# Mutations in a minibinder against acetoacetate decarboxylase

The target was acetoacetate decarboxylase from the Terrabacteria group.

Target sequence: MPLANKHPGETFLAYPSAPWHLQGHAICSSYLLDIPRVMAPFPPELSVVPVLPGKTLGGIYLAVYEAGSVLEYHELIAVSALVRYRRKLGAWVSHIYVDNSYSVAGGREIWGLPKQLAEFTWDDPLGPAFVRQGERLLCTLRAYSSAPPRTTANLSPRVRAEAQGTTMV

Starting binder: MALPAALRLFLRKFLKGNVGDDTLERFKETAPAPERPDDEDSPERVFRDPDGRPSVVAFIPRD

Predicted structure:
Amino acid sequence: MPLANKHPGETFLAYPSAPWHLQGHAICSSYLLDIPRVMAPFPPELSVVPVLPGKTLGGIYLAVYEAGSVLEYHELIAVSALVRYRRKLGAWVSHIYVDNSYSVAGGREIWGLPKQLAEFTWDDPLGPAFVRQGERLLCTLRAYSSAPPRTTANLSPRVRAEAQGTTMV
Amino acid sequence: MALPAALRLFLRKFLKGNVGDDTLERFKETAPAPERPDDEDSPERVFRDPDGRPSVVAFIPRD
């Protein structure tokens, strides 16, 4: 049963109830990020974990959710740091972009996720693919016949990267 | 309620595939003393950054 949590005057979006079954293809890339560049104020419970002096780990997940899924759409997820919470090692997800307004509404309401709308141009699972918000180019995926796909990201002053991708299913 | 399965799968694979043994060993050696026997086994948690936007942390499962 869809959940509704709206203010007066807003358009209702009837998103699917949890759990969401999603299936399709994804490309993952990882890269090193300079800690001073990504050292935005974090919640006081968290601290950034280096993998090398002055460097932490980031990553991009770029996915296509296809027929058989509760919603069909594209998704870009960005990790901007490894973090410590008490005795646990984790990954800080700084950005999530999707091209489905039901996914934005449901993701925010069900799980509190920081989903935003973006536009995706992605016809082949290995690219080429482009993710935009208006004139801002957020992410590119380039396919090479003999190498892993190449991803670039420019999500904020703190999250800019380029790396080779790895296919994920 | 836990995160969507696709996001959870990505975060777990990302952590397992990219965090090397040397980083894990340094992390364990510098971990604070345990405060409680088991603070929680929740695999993910939503935090708010200082700008008020929510964000999420996924944890490496204990072996």
């Amino acid at each position: 049963m869809p959940l509704a949590n709206k203010h007066p005057g807003e358009t209702f979006l009837a998103y699917p109830s949890a759990p969401w079954h999603l299936q399709g293809h994804a490309i993952c890339s990882s890269y090193l990020l300079d800690i001073p560049r990504v050292m935005a104020p974090f919640p006081p419970e968290l601290s950034v974990v280096p993998v090398l002096p002055g460097k932490t780990l980031g990553g991009i997940y770029l996915a296509v959710y296809e027929a058989g899924s509760v919603l069909e759409y594209h998704e870009l997820i960005a990790v901007s740091a490894l973090v410590r919470y008490r005795r646990k090692l984790g990954a800080w997800v700084s950005h999530i972009y999707v091209d489905n307004s039901y996914s934005v509404a449901g993701g925010r309401e069900i799980w509190g996720l920081p989903k935003q709308l973006a536009e995706f141009t992605w016809d082949d699972p290995l690219g080429p693919a482009f993710v935009r918000q208006g004139e801002r180019l957020l992410c590119t995926l380039r396919a090479y016949s003999s190498a892993p796909p190449r991803t670039t990201a420019n999500l904020s002053p703190r999250v800019r990267a380029e790396a080779q991708g790895t296919t994920m299913v | 309620m836990a995160l969507p399965a696709a996001l959870r799968l990505f975060l777990r694979k990302f952590l397992k595939g990219n965090v090397g043994d040397d980083t894990l060993e340094r992390f364990k050696e510098t971990a604070p003393a345990p405060e409680r026997p088991d603070d929680e086994d929740s695999p993910e948690r939503v935090f708010r950054d200082p700008d008020g936007r929510p964000s999420v942390v996924a944890f490496i499962p204990r072996d």

All structures and outcomes here were computed predictions, untested by experiment.

## Step 1: P54E

The predicted effect of P54E on binding was unfavorable. In the binder's third strand, P54 had rested against target P114, and the variant could not be placed reliably. A charged, flexible glutamate may have been a poor substitute in this nonpolar contact. The starting design remained the baseline.

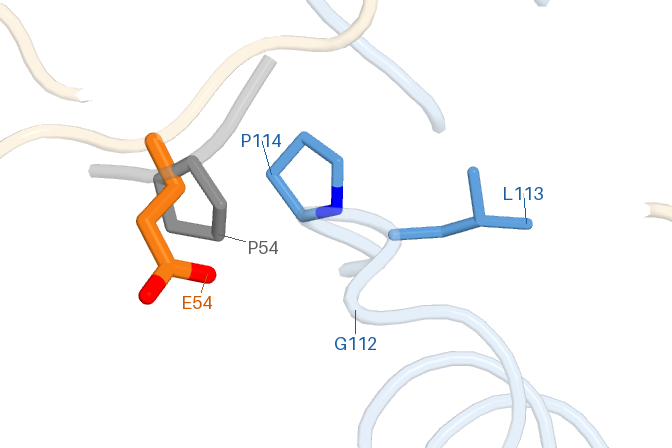
P54E near target G112, L113 and P114, with the old side chain gray, the new one orange and target residues blue. Only one of the repeated predictions is pictured each time, with dashes for its possible hydrogen bonds; the description keeps to bonds found in a majority of the models.

## Step 2: F10S/F47L

With F10S/F47L, modelled binding dropped, and the pair was discarded. F10, in the binder's helix, had touched target C28, Y61 and V79, while F47, in its second strand, had met target P43, E45, L46 and Y85. No dependable pose emerged. Losing either ring could have left nonpolar surface uncovered.

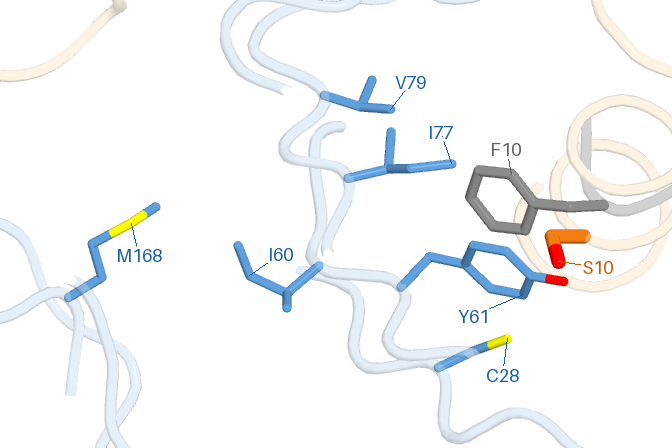
F10S with target C28, Y61, I77 and V79.

## Step 3: F27M/A58K

F27M/A58K was expected to bind far more weakly than the baseline and was rejected. F27, in the binder's first strand, had lain against target V49, R84 and R87 to L89. Binder A58 had paired its backbone with target A91. The variant's placement was uncertain, but both the lost ring and a long, charged side chain at the strand pairing were plausible causes.

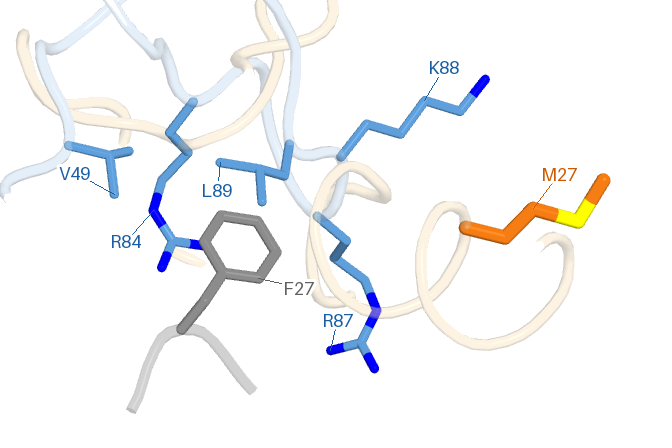
F27M laid onto the earlier pose, with target V49, R84 and R87 to L89.

## Step 4: S55K

S55K had essentially no predicted effect on binding and was not kept. This third-strand position still touched target W92 and now reached S94, while binder F14 and F47 lost contact with target A91 and E45, respectively. The gains and losses may have cancelled.

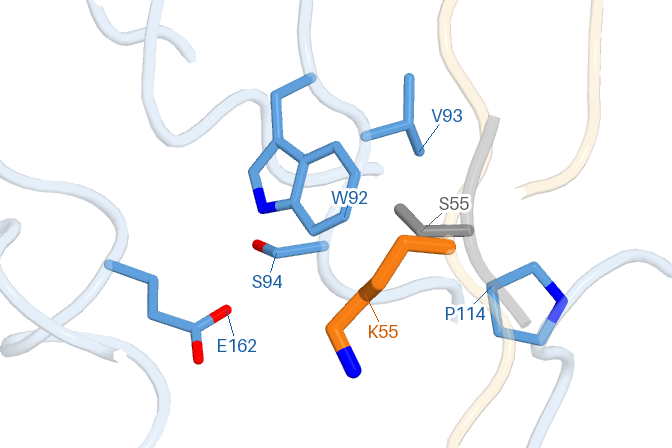
S55K beside target W92, V93 and S94.

## Step 5: P34K/F59L

Trying P34K/F59L lowered computed binding, so the baseline stood. Binder loop residue P34 had contacted target R87, and third-strand F59 had leaned on target Y85 and K88. With no reliable pose, a loosened loop and lost aromatic packing remained equally possible explanations.

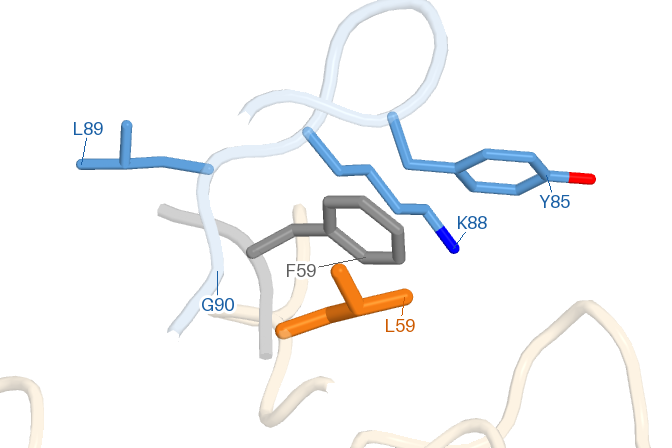
F59L with target Y85 and K88 to G90.

## Step 6: L7M/P32V

Binding was expected to fall far below the baseline with L7M/P32V, which was dropped. Binder L7 had reached from the helix to target I77 and L113, and loop residue P32 had sat against target R86 and R87. The variant had no convincing placement. Both replacements were nonpolar, suggesting that shape or rigidity mattered.

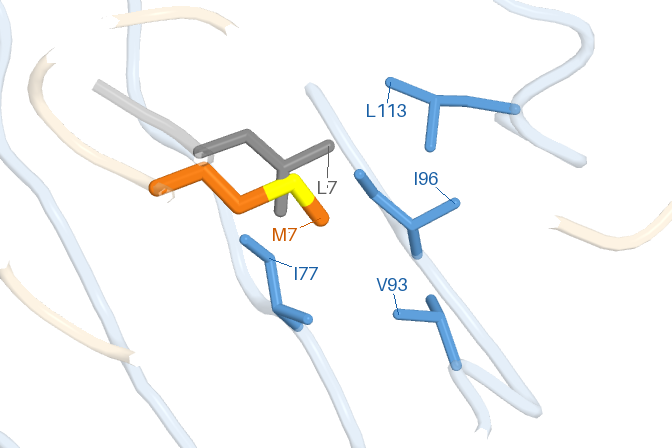
L7M among target I77, V93, I96 and L113.

## Step 7: F14Q/T23V

The predicted effect of F14Q/T23V was strongly favorable, and it became the baseline. In the binder's helix, F14 had covered a broad patch including target S30, L57, V79 and A91; Q14 instead hydrogen-bonded to S30. Binder V23 kept threonine's contact with target V51, with a methyl replacing the hydroxyl.

The pose shifted, moving binder P4 from target W111 to Y61. A polar partner for S30 or a more hydrophobic first strand could have helped, but neither mutation was tested alone.

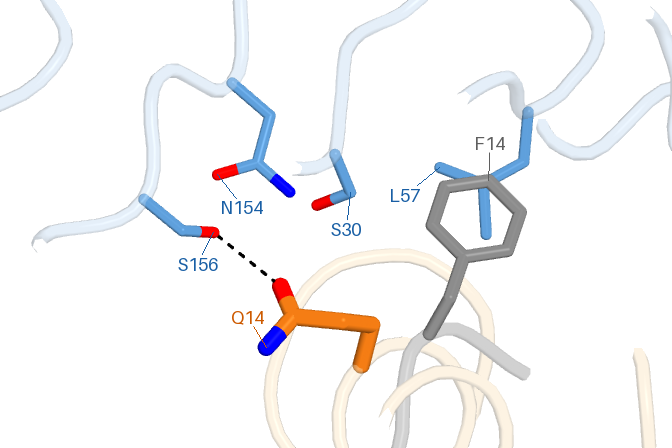
F14Q with target S30 and L57, the old binder laid onto the new pose.

## Step 8: D22V/L24V

With D22V/L24V, modelled binding rose, and both mutations were carried forward. In the binder's first strand, D22 had lacked a stable contact and L24 had only grazed target L89. The valines also made little contact, V22 with target I27 and C28, and V24 with target A26.

However, the pose shifted again. Binder F27 now touched target Q23 and paired its backbone with target G24, binder R26 formed a salt bridge with target E66, and binder V23 left target V51. Valine favors extended backbones, so the pair may have helped the strand settle along this different stretch of the target.

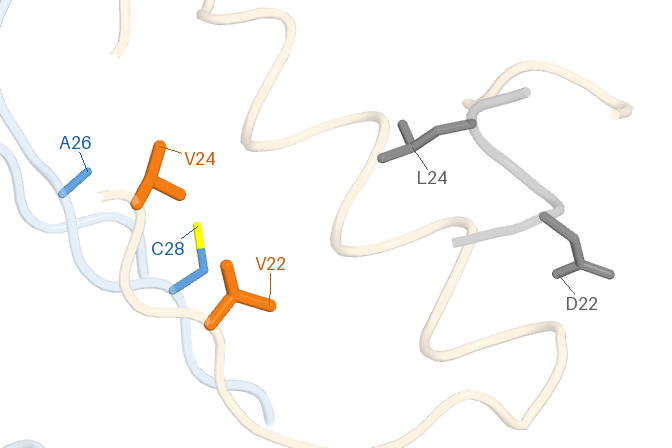
D22V/L24V with target A26 and C28, the old binder laid onto the new pose.

## Step 9: A2V/F59Q

A2V/F59Q was expected to weaken binding greatly relative to the baseline and was discarded. Binder A2, in the N-terminal loop, had touched target W111, and binder F59 had met target Y85 and K88. Neither replacement held a lasting contact. Crowding at position 2 or loss of the ring at 59 could have been responsible.

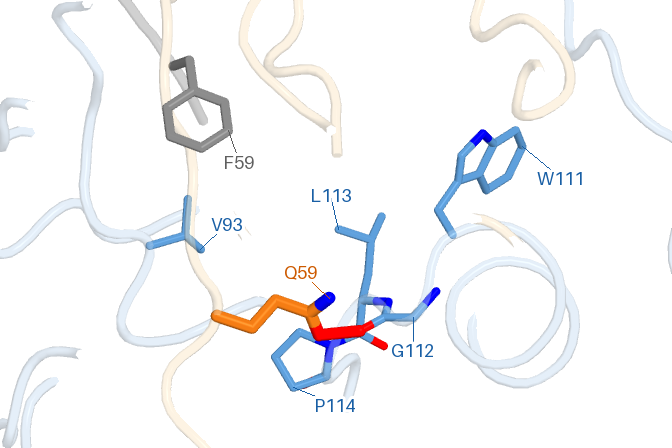
F59Q with target V93 and W111 to P114, the old binder laid onto the new pose.

## Step 10: E44R/P54E

The computed effect of E44R/P54E was unfavorable, leaving the baseline unchanged. In the binder's second strand, R44 turned a marginal contact with target W111 into packing and a hydrogen bond to its backbone. Binder position 54 still skimmed target G112 but no longer P114. Elsewhere, binder D49 left target P41 and F42, and binder S55 lost its hydrogen bond to target W92. These losses may have outweighed the new contacts.

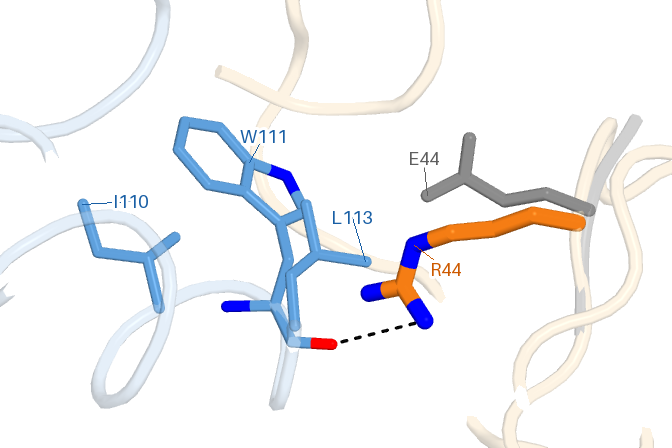
E44R beside target I110, W111 and L113.

## Step 11: L15I/P54H

Modelled binding held steady with L15I/P54H, which was not adopted. In the binder's helix, I15 kept leucine's contact with target L82 but lost L57. Binder H54, like the proline before it, only brushed target P114. Both positions appeared to tolerate some change in this pose.

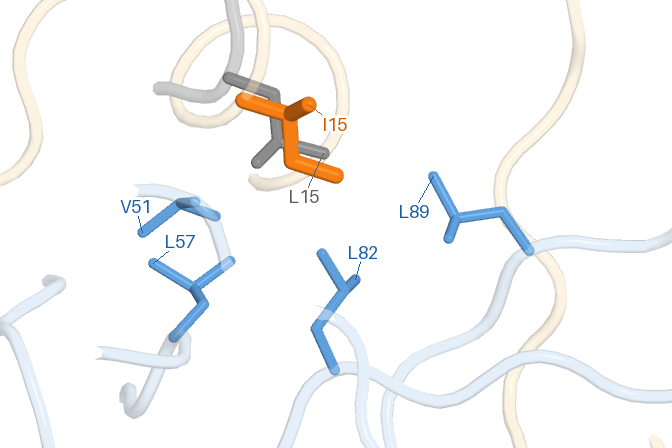
L15I with target V51, L57, L82 and L89.

## Step 12: F27M/R45I

F27M/R45I was expected to bind far less well than the baseline and was rejected. Binder F27 had by now spread across target Q23 to A26 and Y65, while second-strand R45 lay against target Y85. No trustworthy pose was found. F27M had again accompanied a large loss, though never on its own.

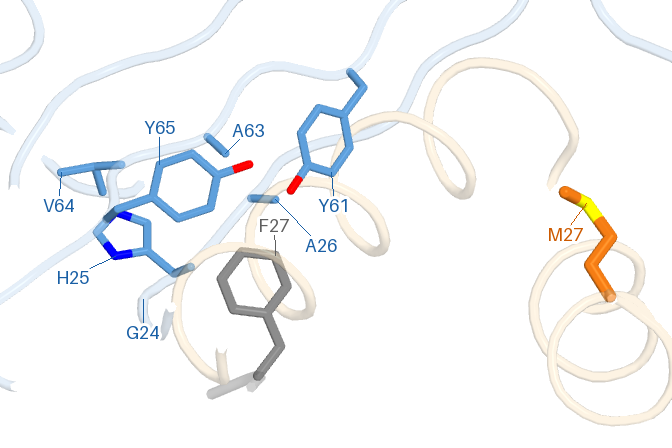
F27M laid onto the earlier pose, with target G24 to A26, Y61 and Y65.

## Step 13: A58V

The predicted effect of A58V was neutral, so alanine stayed. Binder V58 preserved the backbone pairing with target A91 and added packing against A91 and V93, while binder D49 lost target P41 and F42. There seemed to be room for a small branched side chain, without a net benefit.

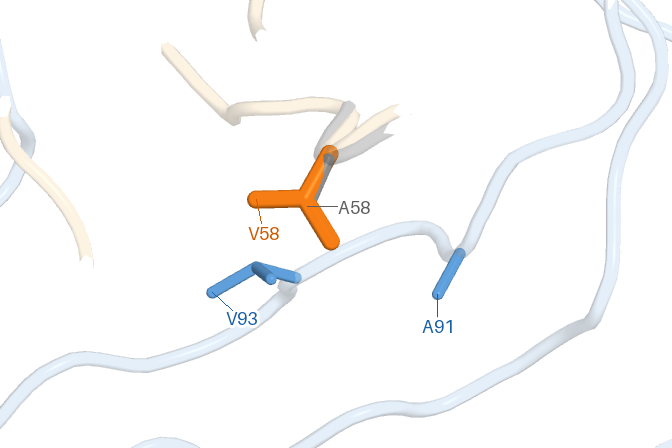
A58V beside target A91 and V93.

## Step 14: P4R/F10M

Trying P4R/F10M reduced modelled binding, and neither mutation was kept. Binder P4 had nestled against target Y61 and I77, whereas R4 merely grazed target W111 and L113. Binder F10 had covered target C28 to S30; M10 met target A26, C28 and Y61. Arginine may have suited the proline's hydrophobic site poorly, although the lost phenyl ring could also have contributed.

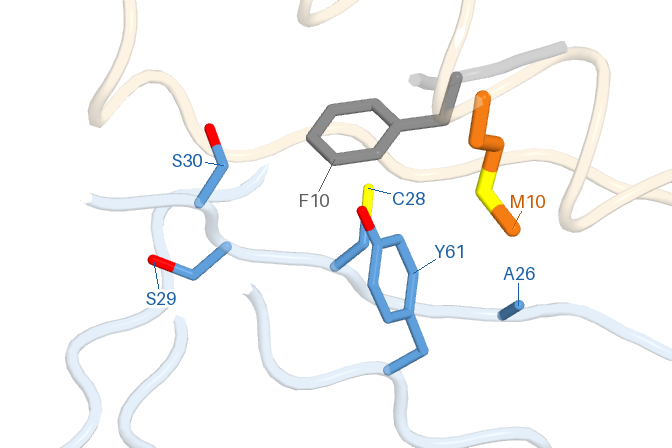
F10M with target A26, C28 to S30 and Y61.

## Step 15: P4L/V22D

With P4L/V22D, expected binding fell far below the baseline, which was retained. Binder P4 had contacted target Y61 and I77, while binder V22 had only skimmed target I27 and C28. The variant could not be positioned with confidence. Removing proline may have loosened the loop, or restoring aspartate may have disfavored the strand pairing.

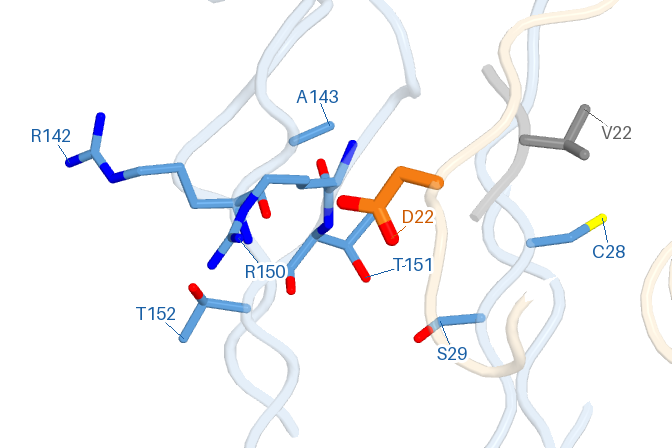
V22D laid onto the earlier pose, with target C28, S29, R142 and R150.

## Step 16: V24I

V24I had no clear effect on computed binding and was not carried forward. The binder's faint contact with target A26 became packing and a backbone hydrogen bond, but binder R26 lost its salt bridge with target E66, possibly offsetting the gain.

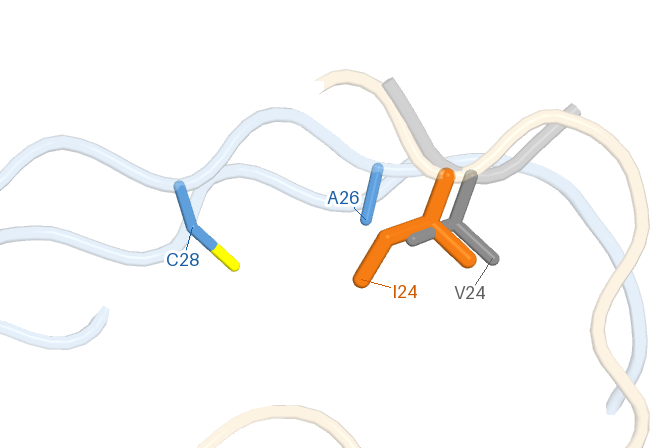
V24I beside target A26 and C28.

## Step 17: E25I

Modelled binding rose with E25I, which joined the baseline. In the binder's first strand, E25 had scarcely reached target G24 and H25. I25 paired its backbone with target A26 and fitted against A26, C28 and M168. Binder G20 also gained a backbone hydrogen bond with target S30. Isoleucine probably both covered this nonpolar patch and steadied the strand.

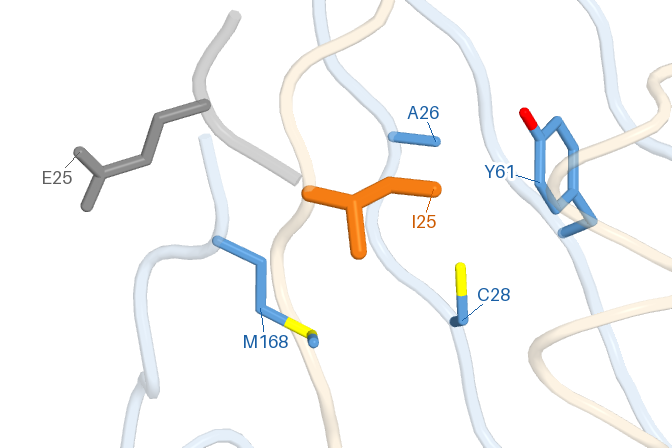
E25I with target A26, C28, Y61 and M168, the old binder laid onto the new pose.

## Step 18: V22M/F27I

V22M/F27I was expected to stay level with the baseline and was not kept. Binder position 22 exchanged target A163 for I27 and S29. Binder I27 retained the backbone bond to target G24 and much of the ring's packing, losing target L22 and Q23 but adding Y61. An aromatic ring therefore seemed dispensable here, at least alongside M22.

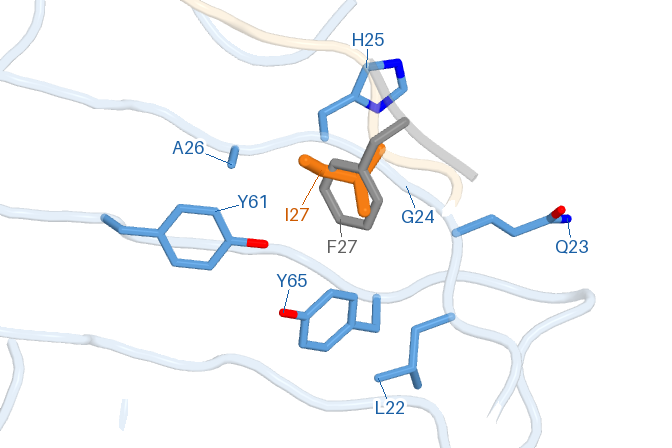
F27I with target L22 to A26, Y61 and Y65.

## Step 19: A2L

The predicted effect of A2L was unfavorable, and it was rejected. Binder A2 had touched target W111 and L113, whereas L2 kept only W111. Binder M1 found new contacts, but binder I25 lost its packing against target A26. The larger side chain may have displaced the N-terminal loop.

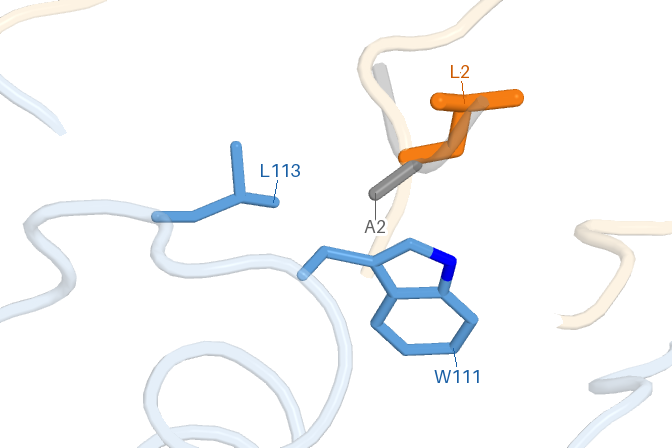
A2L beside target W111 and L113.

## Final design: F14Q/D22V/T23V/L24V/E25I

The best design came from step 17. It had a confidently modelled interface and was predicted to bind far better than the start.

Final binder: MALPAALRLFLRKQLKGNVGDVVVIRFKETAPAPERPDDEDSPERVFRDPDGRPSVVAFIPRD

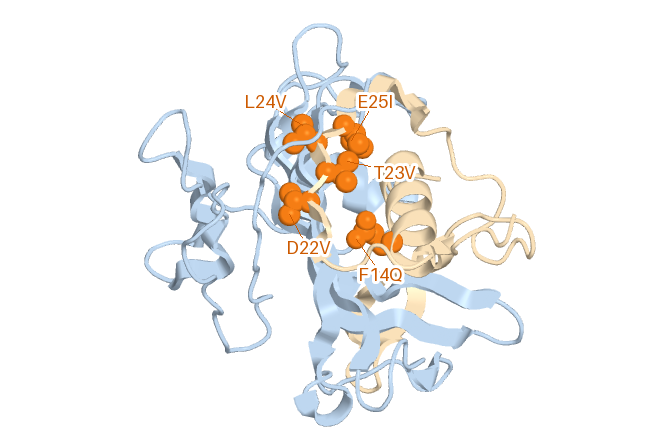
The final complex, with the target pale blue, the binder pale orange and side chains that differ from the start as orange spheres.

## What the predictions favored

The predictions favored a binder that paired strands with two stretches of the target. Binder G20, V23, I25, F27, E29 and A31 made backbone hydrogen bonds along target W20 to S30, while binder V56, A58 and I60 did so along target L89 to V93. The preferred binder had β-branched hydrophobic residues at 22 to 25, with the clearest evidence for I25, and phenylalanine or isoleucine at 27.

Around these strands, it had a small residue at 2 against target W111 and L113, proline at 4 against target Y61 and I77, and glutamine at 14 to bond with target S30. It kept phenylalanines at 10, 47 and 59, and accepted alanine or valine at 58.

The predictions argued directly against leucine at binder position 2 and, in the starting pose, glutamate at 54. Charges at 4, 22 or 58, methionine at 7 or 27, and replacement of binder F10, P32, P34, R45, F47 or F59 also looked worth avoiding, though that evidence came only from paired mutations.